Designing a nanobody against a Histoplasma FAS1 domain-containing protein

The target is a FAS1 domain-containing protein from Histoplasma, possibly one domain of it: MGDNNDRPQGEGNDPDEKVQSLLYISDILSKTREVNIFSSLTRDIEAVSTRFNNGTENSIVLAPLNSAIHGLPRKPWEDPADYRDFGEAAYTSKEGEARAEKNLKHFVEAHIVPMCPWPSQETVKTVGGRAIYWKKEDDGKVYIYPDKIEVLKIMTQASNGEVWILNRVINYL

The starting nanobody, numbered sequentially rather than by an antibody scheme: QVQLVETGGGLVQPGGSLRLSCTASGFLFKFKTMTWYRQAPGKQRELVAVIEPFGIGINYTDSVRGRFTISRDNTKNMVYLQMNSLKPEDTAVYYCNVEGNSSWGQGTQVTVSS

Co-folded model of the target and the binder:
Amino acid sequence: MGDNNDRPQGEGNDPDEKVQSLLYISDILSKTREVNIFSSLTRDIEAVSTRFNNGTENSIVLAPLNSAIHGLPRKPWEDPADYRDFGEAAYTSKEGEARAEKNLKHFVEAHIVPMCPWPSQETVKTVGGRAIYWKKEDDGKVYIYPDKIEVLKIMTQASNGEVWILNRVINYL
Amino acid sequence: QVQLVETGGGLVQPGGSLRLSCTASGFLFKFKTMTWYRQAPGKQRELVAVIEPFGIGINYTDSVRGRFTISRDNTKNMVYLQMNSLKPEDTAVYYCNVEGNSSWGQGTQVTVSS
Repeated sequence: MGDNNDRPQGEGNDPDEKVQSLLYISDILSKTREVNIFSSLTRDIEAVSTRFNNGTENSIVLAPLNSAIHGLPRKPWEDPADYRDFGEAAYTSKEGEARAEKNLKHFVEAHIVPMCPWPSQETVKTVGGRAIYWKKEDDGKVYIYPDKIEVLKIMTQASNGEVWILNRVINYL
Repeated sequence: QVQLVETGGGLVQPGGSLRLSCTASGFLFKFKTMTWYRQAPGKQRELVAVIEPFGIGINYTDSVRGRFTISRDNTKNMVYLQMNSLKPEDTAVYYCNVEGNSSWGQGTQVTVSS
């Protein structure tokens, strides 16, 4: 009861139980226009795409808004250290392409909690290795710590987990 | 070496629709910005639409905004241009290209005429 009372309100109250019982996370992401950039990034990574379309693995996907991704100082596949080490051609060779793919995978996996449900204030590691927890604060809003990232809403429950919409990206560097 | 093959052009009446396709090879497609251009006879090649990797940014020249839609498919290494509500002034050879590339494909002819 406590974790339900602490969670953000959203479309999880949809009365269409038949449709919800047939949906995977991949279906919810593909229909959620406000996170369609993140959705596109997840489809590029086979292990992630397979996980989201798989009934045997439960996840909570922390999907940042398109505006949160647009607000980043660099693309999700770019790392300042790569530019220092390799210059302007950091991502143009075969080795550079592999760096971009590795960086993208790291970005996406930082946003995947490999469990559902996720109790309030319980620290978990994302697939990308980030230690995070969530808490509902006195202002009525739910935040993910340590960076105090607001959870704007939780989408309709999927058979293999949940999609949470974030106002900022999880720290992936 | 970069290869870009445009298809889908043809003759249509004003108000009609066409869908252009661009098949890309010879470079890492998914991390590159792709652009559609067009060139009418006697005129300079002009930008039509731009799509950044994963659709992070999309932009159009003013004369096509609301009528044309650019999209991409990383699994097929393809870029598309859906052209609706076509006008005679849309008549041109259409080209796709990748950022940083100075070579052009043959393009695909679009003719809008009654």

All structures and changes in binding here are computed predictions, not laboratory measurements.

The first design combines F54M and I56V in CDR2 and is a far poorer predicted binder than the start. In the starting nanobody, Phe54 lies against the target's Ser40, Leu41, Asp44, Trp77 and Leu104. The binder's Ile56 meets target Ile37, Ile69, Pro76 and Trp77 and makes a backbone hydrogen bond to His70. The variant has no reliable pose. Trading a rigid ring for a flexible chain and shortening its neighbour may leave this largely hydrophobic surface poorly covered, though the two effects cannot be separated. The start remains the incumbent.

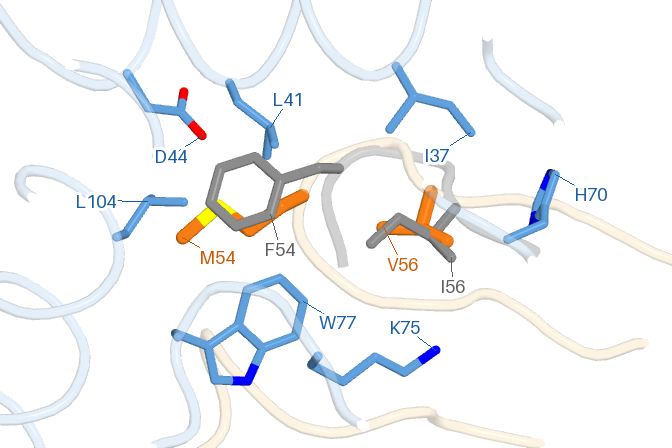
F54M and I56V near target Ile37, Leu41, Trp77 and Leu104, with old side chains in gray, new ones in orange and target residues in blue. Dashes in these pictures mark polar contacts in a single prediction; some don't hold up in repeat predictions, and the text doesn't count them.

F54P alone gives a much poorer predicted binder, again without a dependable placement. Proline cannot span the distance from target Leu41 to Trp77 as phenylalanine does, and it constrains the CDR2 backbone. Either effect could be responsible, but the ring at 54 appears worth keeping.

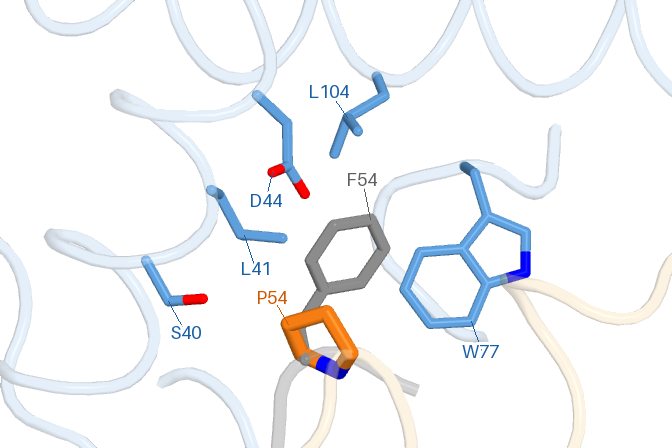
F54P beside target Ser40, Leu41, Asp44, Trp77 and Leu104.

With K30R and F31L in CDR1 and I56G in CDR2, the nanobody is a far poorer predicted binder, and its position on the target is uncertain. In the incumbent, Lys30 forms salt bridges with target Asp44 and Glu101, while Phe31 sits among target Trp77, Ala100, Glu101 and Leu104. Arginine keeps the charge, but leucine gives up the aromatic face and glycine removes a side chain entirely. Lost hydrophobic contact on both loops is a plausible cause.

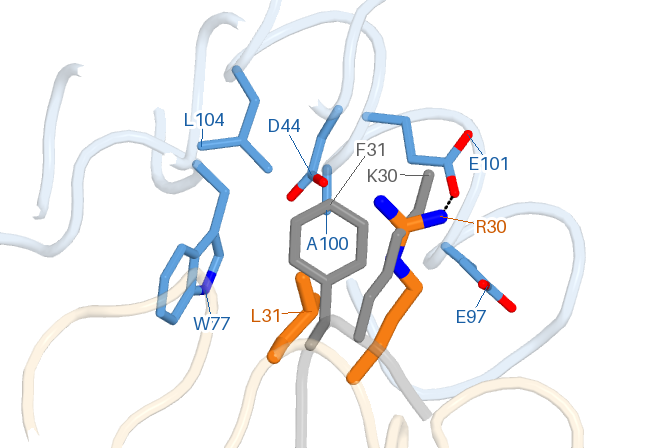
F31L and K30R near target Asp44, Trp77, Glu101 and Leu104.

The single edit I56L makes a better predicted binder. Leu56 retains target Ile37, Trp77 and the backbone hydrogen bond to His70, and exchanges contacts with Ile69 and Pro76 for ones with His70 and Lys75. The binder's Phe54 loses touch with target Leu104. Since leucine and isoleucine are the same size, the gain probably reflects shape, with the branch now one carbon farther from the backbone. This design becomes the incumbent.

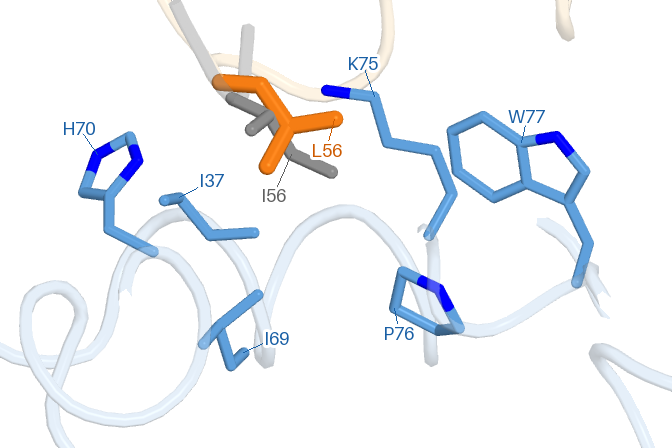
I56L among target Ile37, Ile69, His70, Lys75, Pro76 and Trp77.

Adding L28G in CDR1 together with P53S and G55L in CDR2 also yields a better predicted binder. Leu28 rested against target Glu97, whereas Gly28 makes a backbone-to-backbone hydrogen bond with target Thr92. The binder's Phe29 and Lys30 gain backbone hydrogen bonds to Glu97, and Phe31 now reaches it too, suggesting that removing the leucine lets CDR1 settle closer.

In CDR2, Ser53 only grazes target Trp77, which Pro53 contacted more fully. Leu55 lies against the target's helical Asn36 and Ser40, where glycine merely brushed Ile37. No one edit can take the credit, and all three pass into the new incumbent.

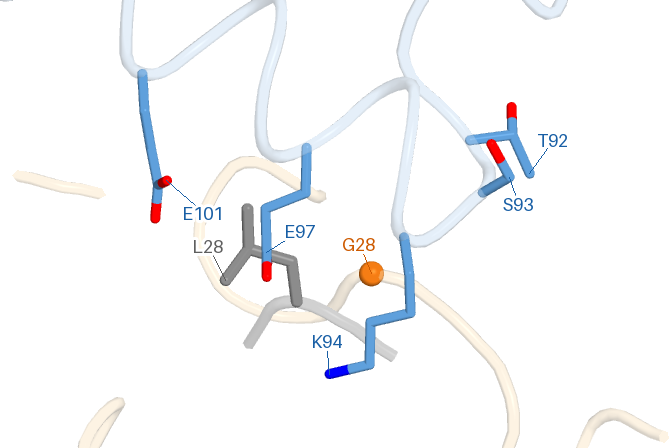
L28G beside target Thr92, Ser93, Lys94, Glu97 and Glu101.

F31H with L55V produces a far poorer predicted binder that cannot be placed with confidence. Histidine puts a smaller, polar ring where Phe31 meets target Trp77, Ala100 and Leu104, and valine has less reach toward Asn36 and Ser40. Both could weaken the fit, and the incumbent stands.

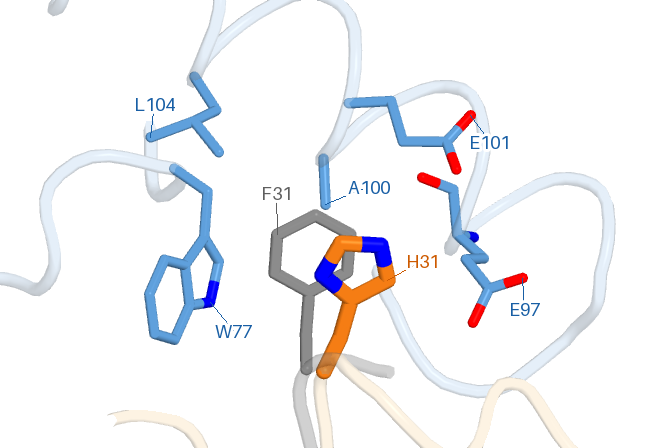
F31H, laid onto the earlier design's pose, near target Trp77, Ala100 and Leu104.

The next design, F31Y, is a poorer predicted binder. Tyr31 keeps the contacts with target Trp77, Glu97, Ala100 and Glu101 but loses Leu104. The only chemical difference is a hydroxyl, so the site seems to accept a six-membered ring while having little use for a polar tip. Phe31 stays.

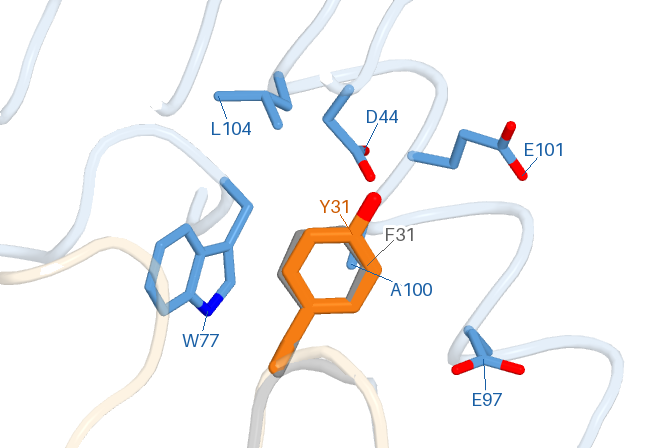
F31Y among target Trp77, Glu97, Ala100, Glu101 and Leu104.

Pairing F27E in CDR1 with F54D gives a much poorer predicted binder, and no convincing complex emerges. Phe27 only skims target Thr92 and Lys94, whereas Phe54 is closely engaged. Aspartate at 54 would remove the ring and bring a negative charge near target Asp44, making it the likelier culprit, although it is not tested alone.

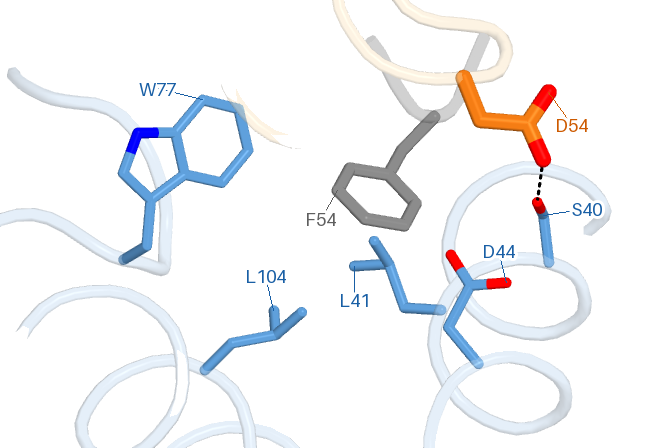
F54D near target Ser40, Leu41, Asp44 and Trp77.

The CDR1 edits F29H and F31A make a far poorer predicted binder, with no settled pose. Phe29 bonds to target Glu97 through its backbone, which histidine could in principle also do. Alanine at 31, however, cannot fill the space between target Trp77 and the helix carrying Ala100 and Leu104. That vacancy probably matters more, though Phe29 may also support the loop's shape.

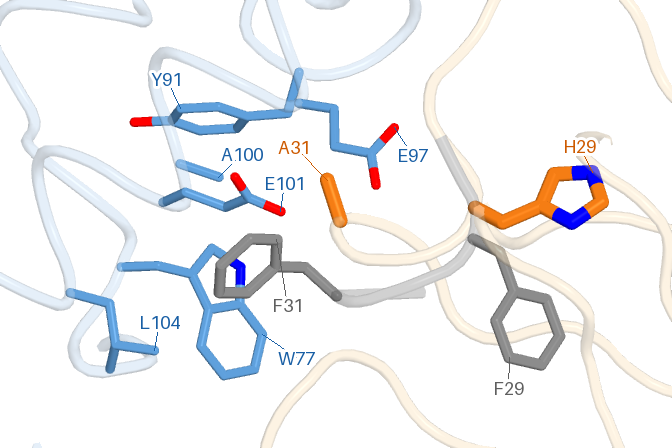
F31A and F29H near target Trp77, Tyr91, Glu97 and Leu104.

A design carrying F27S, L55A and L56F is a poorer predicted binder. Ser27 gains contact with target Lys94 and a hydrogen bond to its backbone. Phe56 spreads over target Ile37, Ile69, His70, Lys75, Pro76 and Trp77, but without leucine's backbone hydrogen bond to His70. Meanwhile, Ala55 makes only glancing contact with target Asn36, Ile37 and Ser40. The binder's Phe29 and Lys30 lose their backbone bonds to Glu97, and Lys30 fits less closely against Asp44. These losses may outweigh the additions, and the design is set aside.

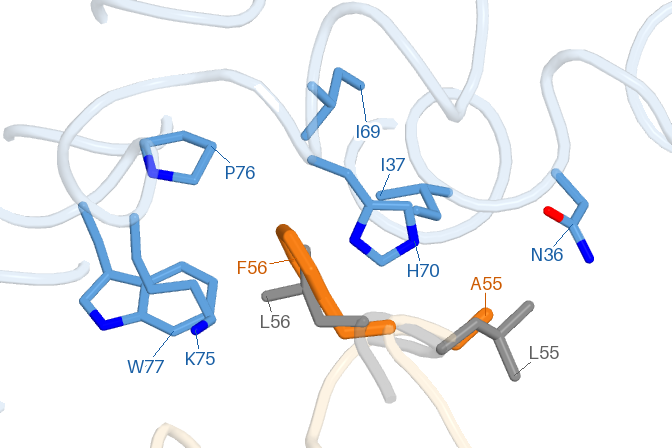
L56F and L55A near target Asn36, Ile37, Ile69, His70 and Trp77.

L56F returns with K32R in CDR1, and this combination is a better predicted binder. Arg32 rests against target Thr92, where lysine only brushed Tyr91 and Thr92. Phe56 gives up the backbone bond to target His70 but adds Ile69 and Pro76 to leucine's contacts with Ile37, Lys75 and Trp77. A broad ring plausibly suits this nonpolar patch, although its contribution cannot be separated from the arginine's. The result also suggests that the preceding design suffered from its edits at 27 or 55. Both Arg32 and Phe56 enter the incumbent.

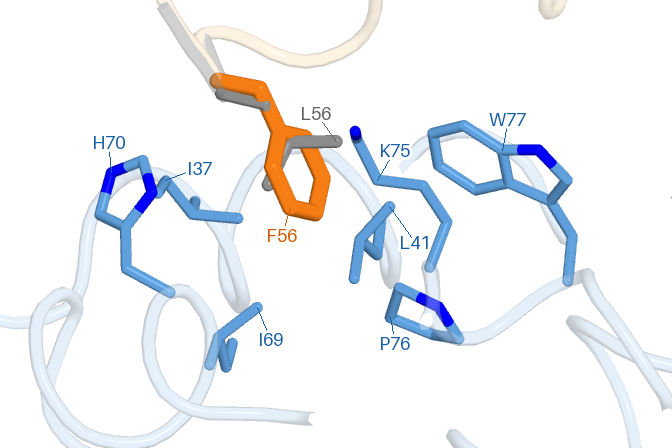
L56F among target Ile37, Ile69, Lys75, Pro76 and Trp77.

G28A, K30R and F56L together make a poorer predicted binder. Ala28 touches target Glu97 but lacks glycine's backbone bond to Thr92. Arg30 forms salt bridges with target Asp44, Glu97 and Glu101, yet loses the backbone bond to Glu97. Leu56 recovers the bond to target His70 and surrenders Ile69 and Pro76. Elsewhere, the binder's Phe31 slips from Leu104, Arg32 leaves Thr92, and Phe54 loses a backbone hydrogen bond it had to Ser40. The extra salt bridge apparently does not make up for a looser fit across both loops.

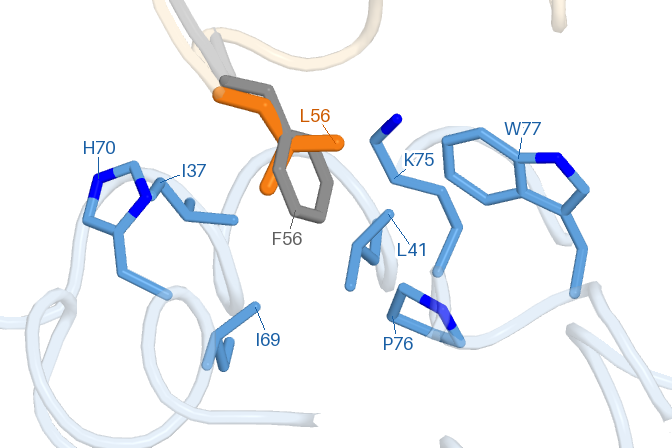
F56L near target Ile37, Ile69, His70, Pro76 and Trp77.

Introducing F27H, G28H and F56Y also leaves a poorer predicted binder than the incumbent. His27 lies against target Thr92, and His28 contacts and hydrogen-bonds to Glu97. Tyr56 covers much the same patch as phenylalanine, exchanging target Pro76 for His70. However, the backbone bond from 28 to Thr92 disappears, as do Lys30's backbone bond and close contact with Glu97. A side chain at 28 may displace CDR1, so the decline cannot be pinned on tyrosine.

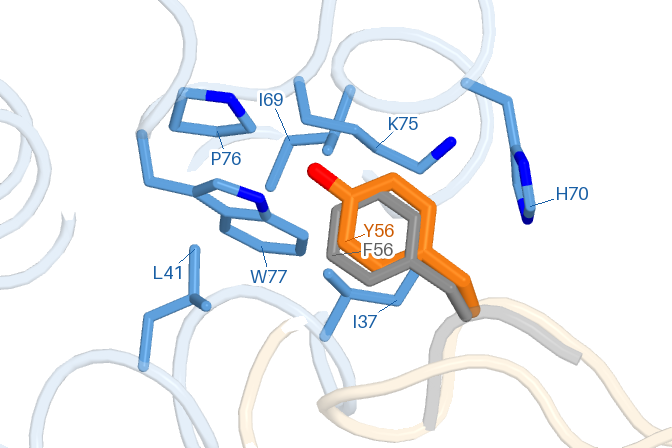
F56Y near target Ile37, Ile69, His70, Lys75 and Trp77.

The combination of G28Y, F56I and the CDR3 edit E99K is a poorer predicted binder. Tyr28 rests on target Glu97 and hydrogen-bonds to Glu101, but the link to Thr92 is gone. The binder's Lys30 and Phe31 both lose contact with Glu97, including Lys30's backbone bond. Ile56 regains the bond to target His70 while missing Ile69 and Pro76, and neither residue at 99 contacts the target consistently. As with leucine, alanine and histidine, a side chain at 28 seems to take up Glu97 at its neighbours' expense.

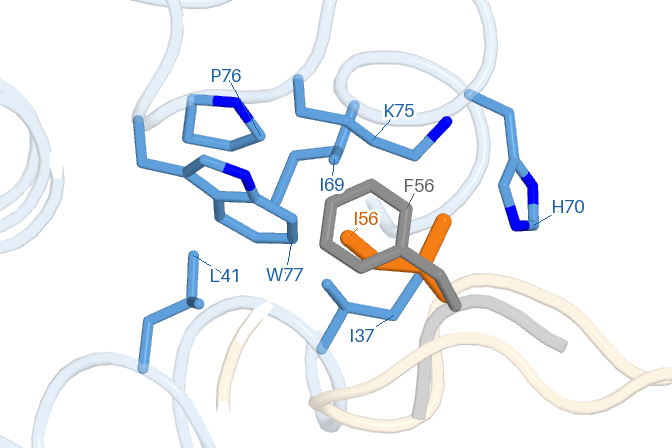
F56I near target Ile37, Ile69, His70, Lys75 and Trp77.

F31I with the CDR2 edit E52P gives a far poorer predicted binder whose pose is unresolved. Isoleucine is hydrophobic but lacks the flat face that Phe31 offers target Trp77. Proline removes Glu52's salt bridge with target Lys75 and may distort the loop. Either change could account for the drop.

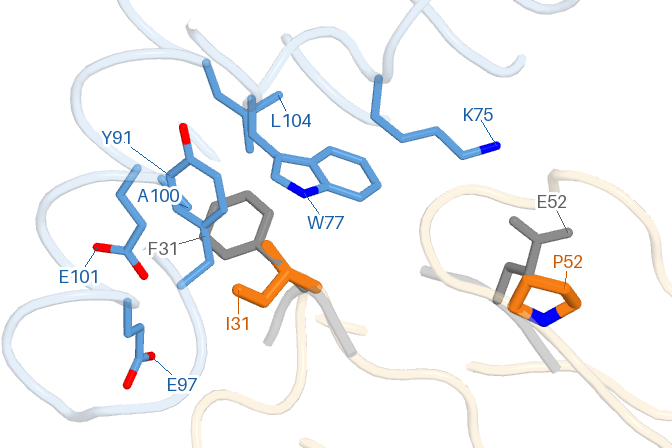
F31I and E52P near target Lys75, Trp77, Ala100 and Leu104.

On its own, F56S makes a much poorer predicted binder. Of the patch that phenylalanine covered, Ser56 just grazes target Ile37. The binder's Leu55 picks up Lys75 and Trp77, but Phe54 loses its contact and backbone bond with Ser40, and Lys30 sits less closely against Asp44. The large residue at 56 appears to hold the surrounding interface in place as well as making contacts itself.

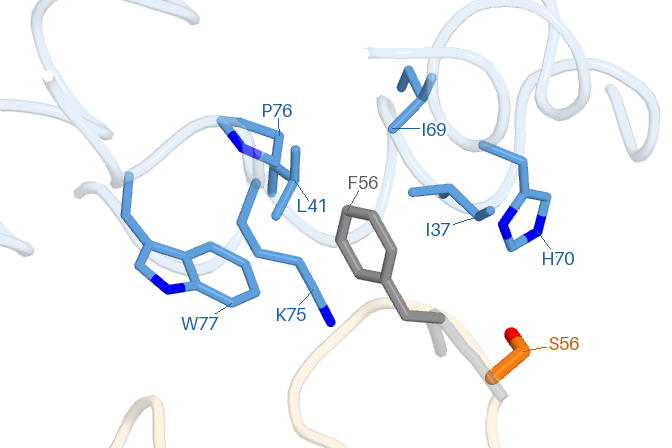
F56S near target Ile37, Ile69, Lys75, Pro76 and Trp77.

F56A is likewise a far poorer predicted binder, with Ala56 making only faint contact with target Ile37 and His70. Alanine is nonpolar, so serine's hydroxyl is unlikely to be the main problem in the previous design. Both results point to a need for bulk.

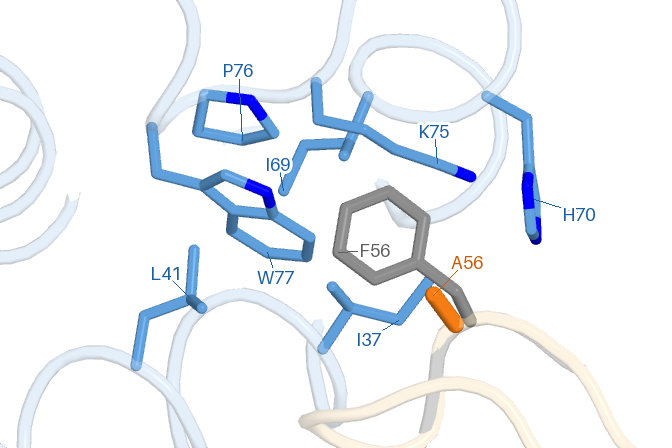
F56A near target Ile37, Ile69, His70, Pro76 and Trp77.

The edit F31D produces a far poorer predicted binder with no trustworthy pose. Aspartate removes the ring from target Trp77, Ala100 and Leu104 and would put a negative charge beside Glu97 and Glu101. Lost hydrophobic contact and charge repulsion probably both contribute, and Phe31 is retained.

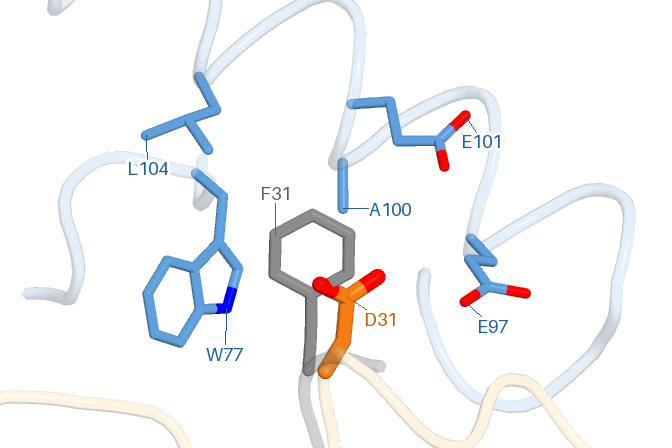
F31D, laid onto the earlier design's pose, near target Trp77, Glu97, Glu101 and Leu104.

The best design overall is the incumbent established by K32R and L56F. It differs from the start by L28G, K32R, P53S, G55L and I56F, and is a far better predicted binder with a confidently modelled interface.

Its sequence is: QVQLVETGGGLVQPGGSLRLSCTASGFGFKFRTMTWYRQAPGKQRELVAVIESFLFGINYTDSVRGRFTISRDNTKNMVYLQMNSLKPEDTAVYYCNVEGNSSWGQGTQVTVSS

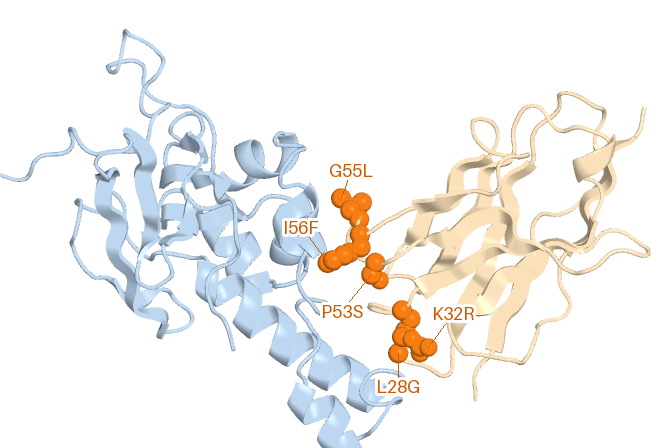
The whole final complex, with the target in pale blue, the binder in pale orange and side chains that differ from the start as orange spheres.

Against this target, the predictions favor an interface carried by CDR1 and CDR2, with three binder phenylalanines around the target's Trp77. Phe31 also reaches target Ala100 and Leu104, and even an added hydroxyl is unfavorable there. Phe54 covers target Ser40, Leu41 and Asp44, and every design replacing it fares far worse. Position 56 needs a large hydrophobic side chain for target Ile37, Ile69, Lys75 and Pro76. Phenylalanine serves in the best design, and leucine is a workable alternative.

Around this core, the predictions favor keeping the binder's Lys30 opposite target Asp44 and Glu101, and its Glu52 opposite Lys75. Gly28 appears to let the CDR1 backbone bond to target Thr92 and Glu97, while Leu55 adds contact with Asn36 and Ser40, and Arg32 with Thr92. These preferences are less certain, because each position changes only alongside others. The changes to avoid are small residues at 56, acidic or other non-phenylalanine residues at 31 and 54, and side chains at 28 that gain a contact of their own while costing the loop its backbone hydrogen bonds.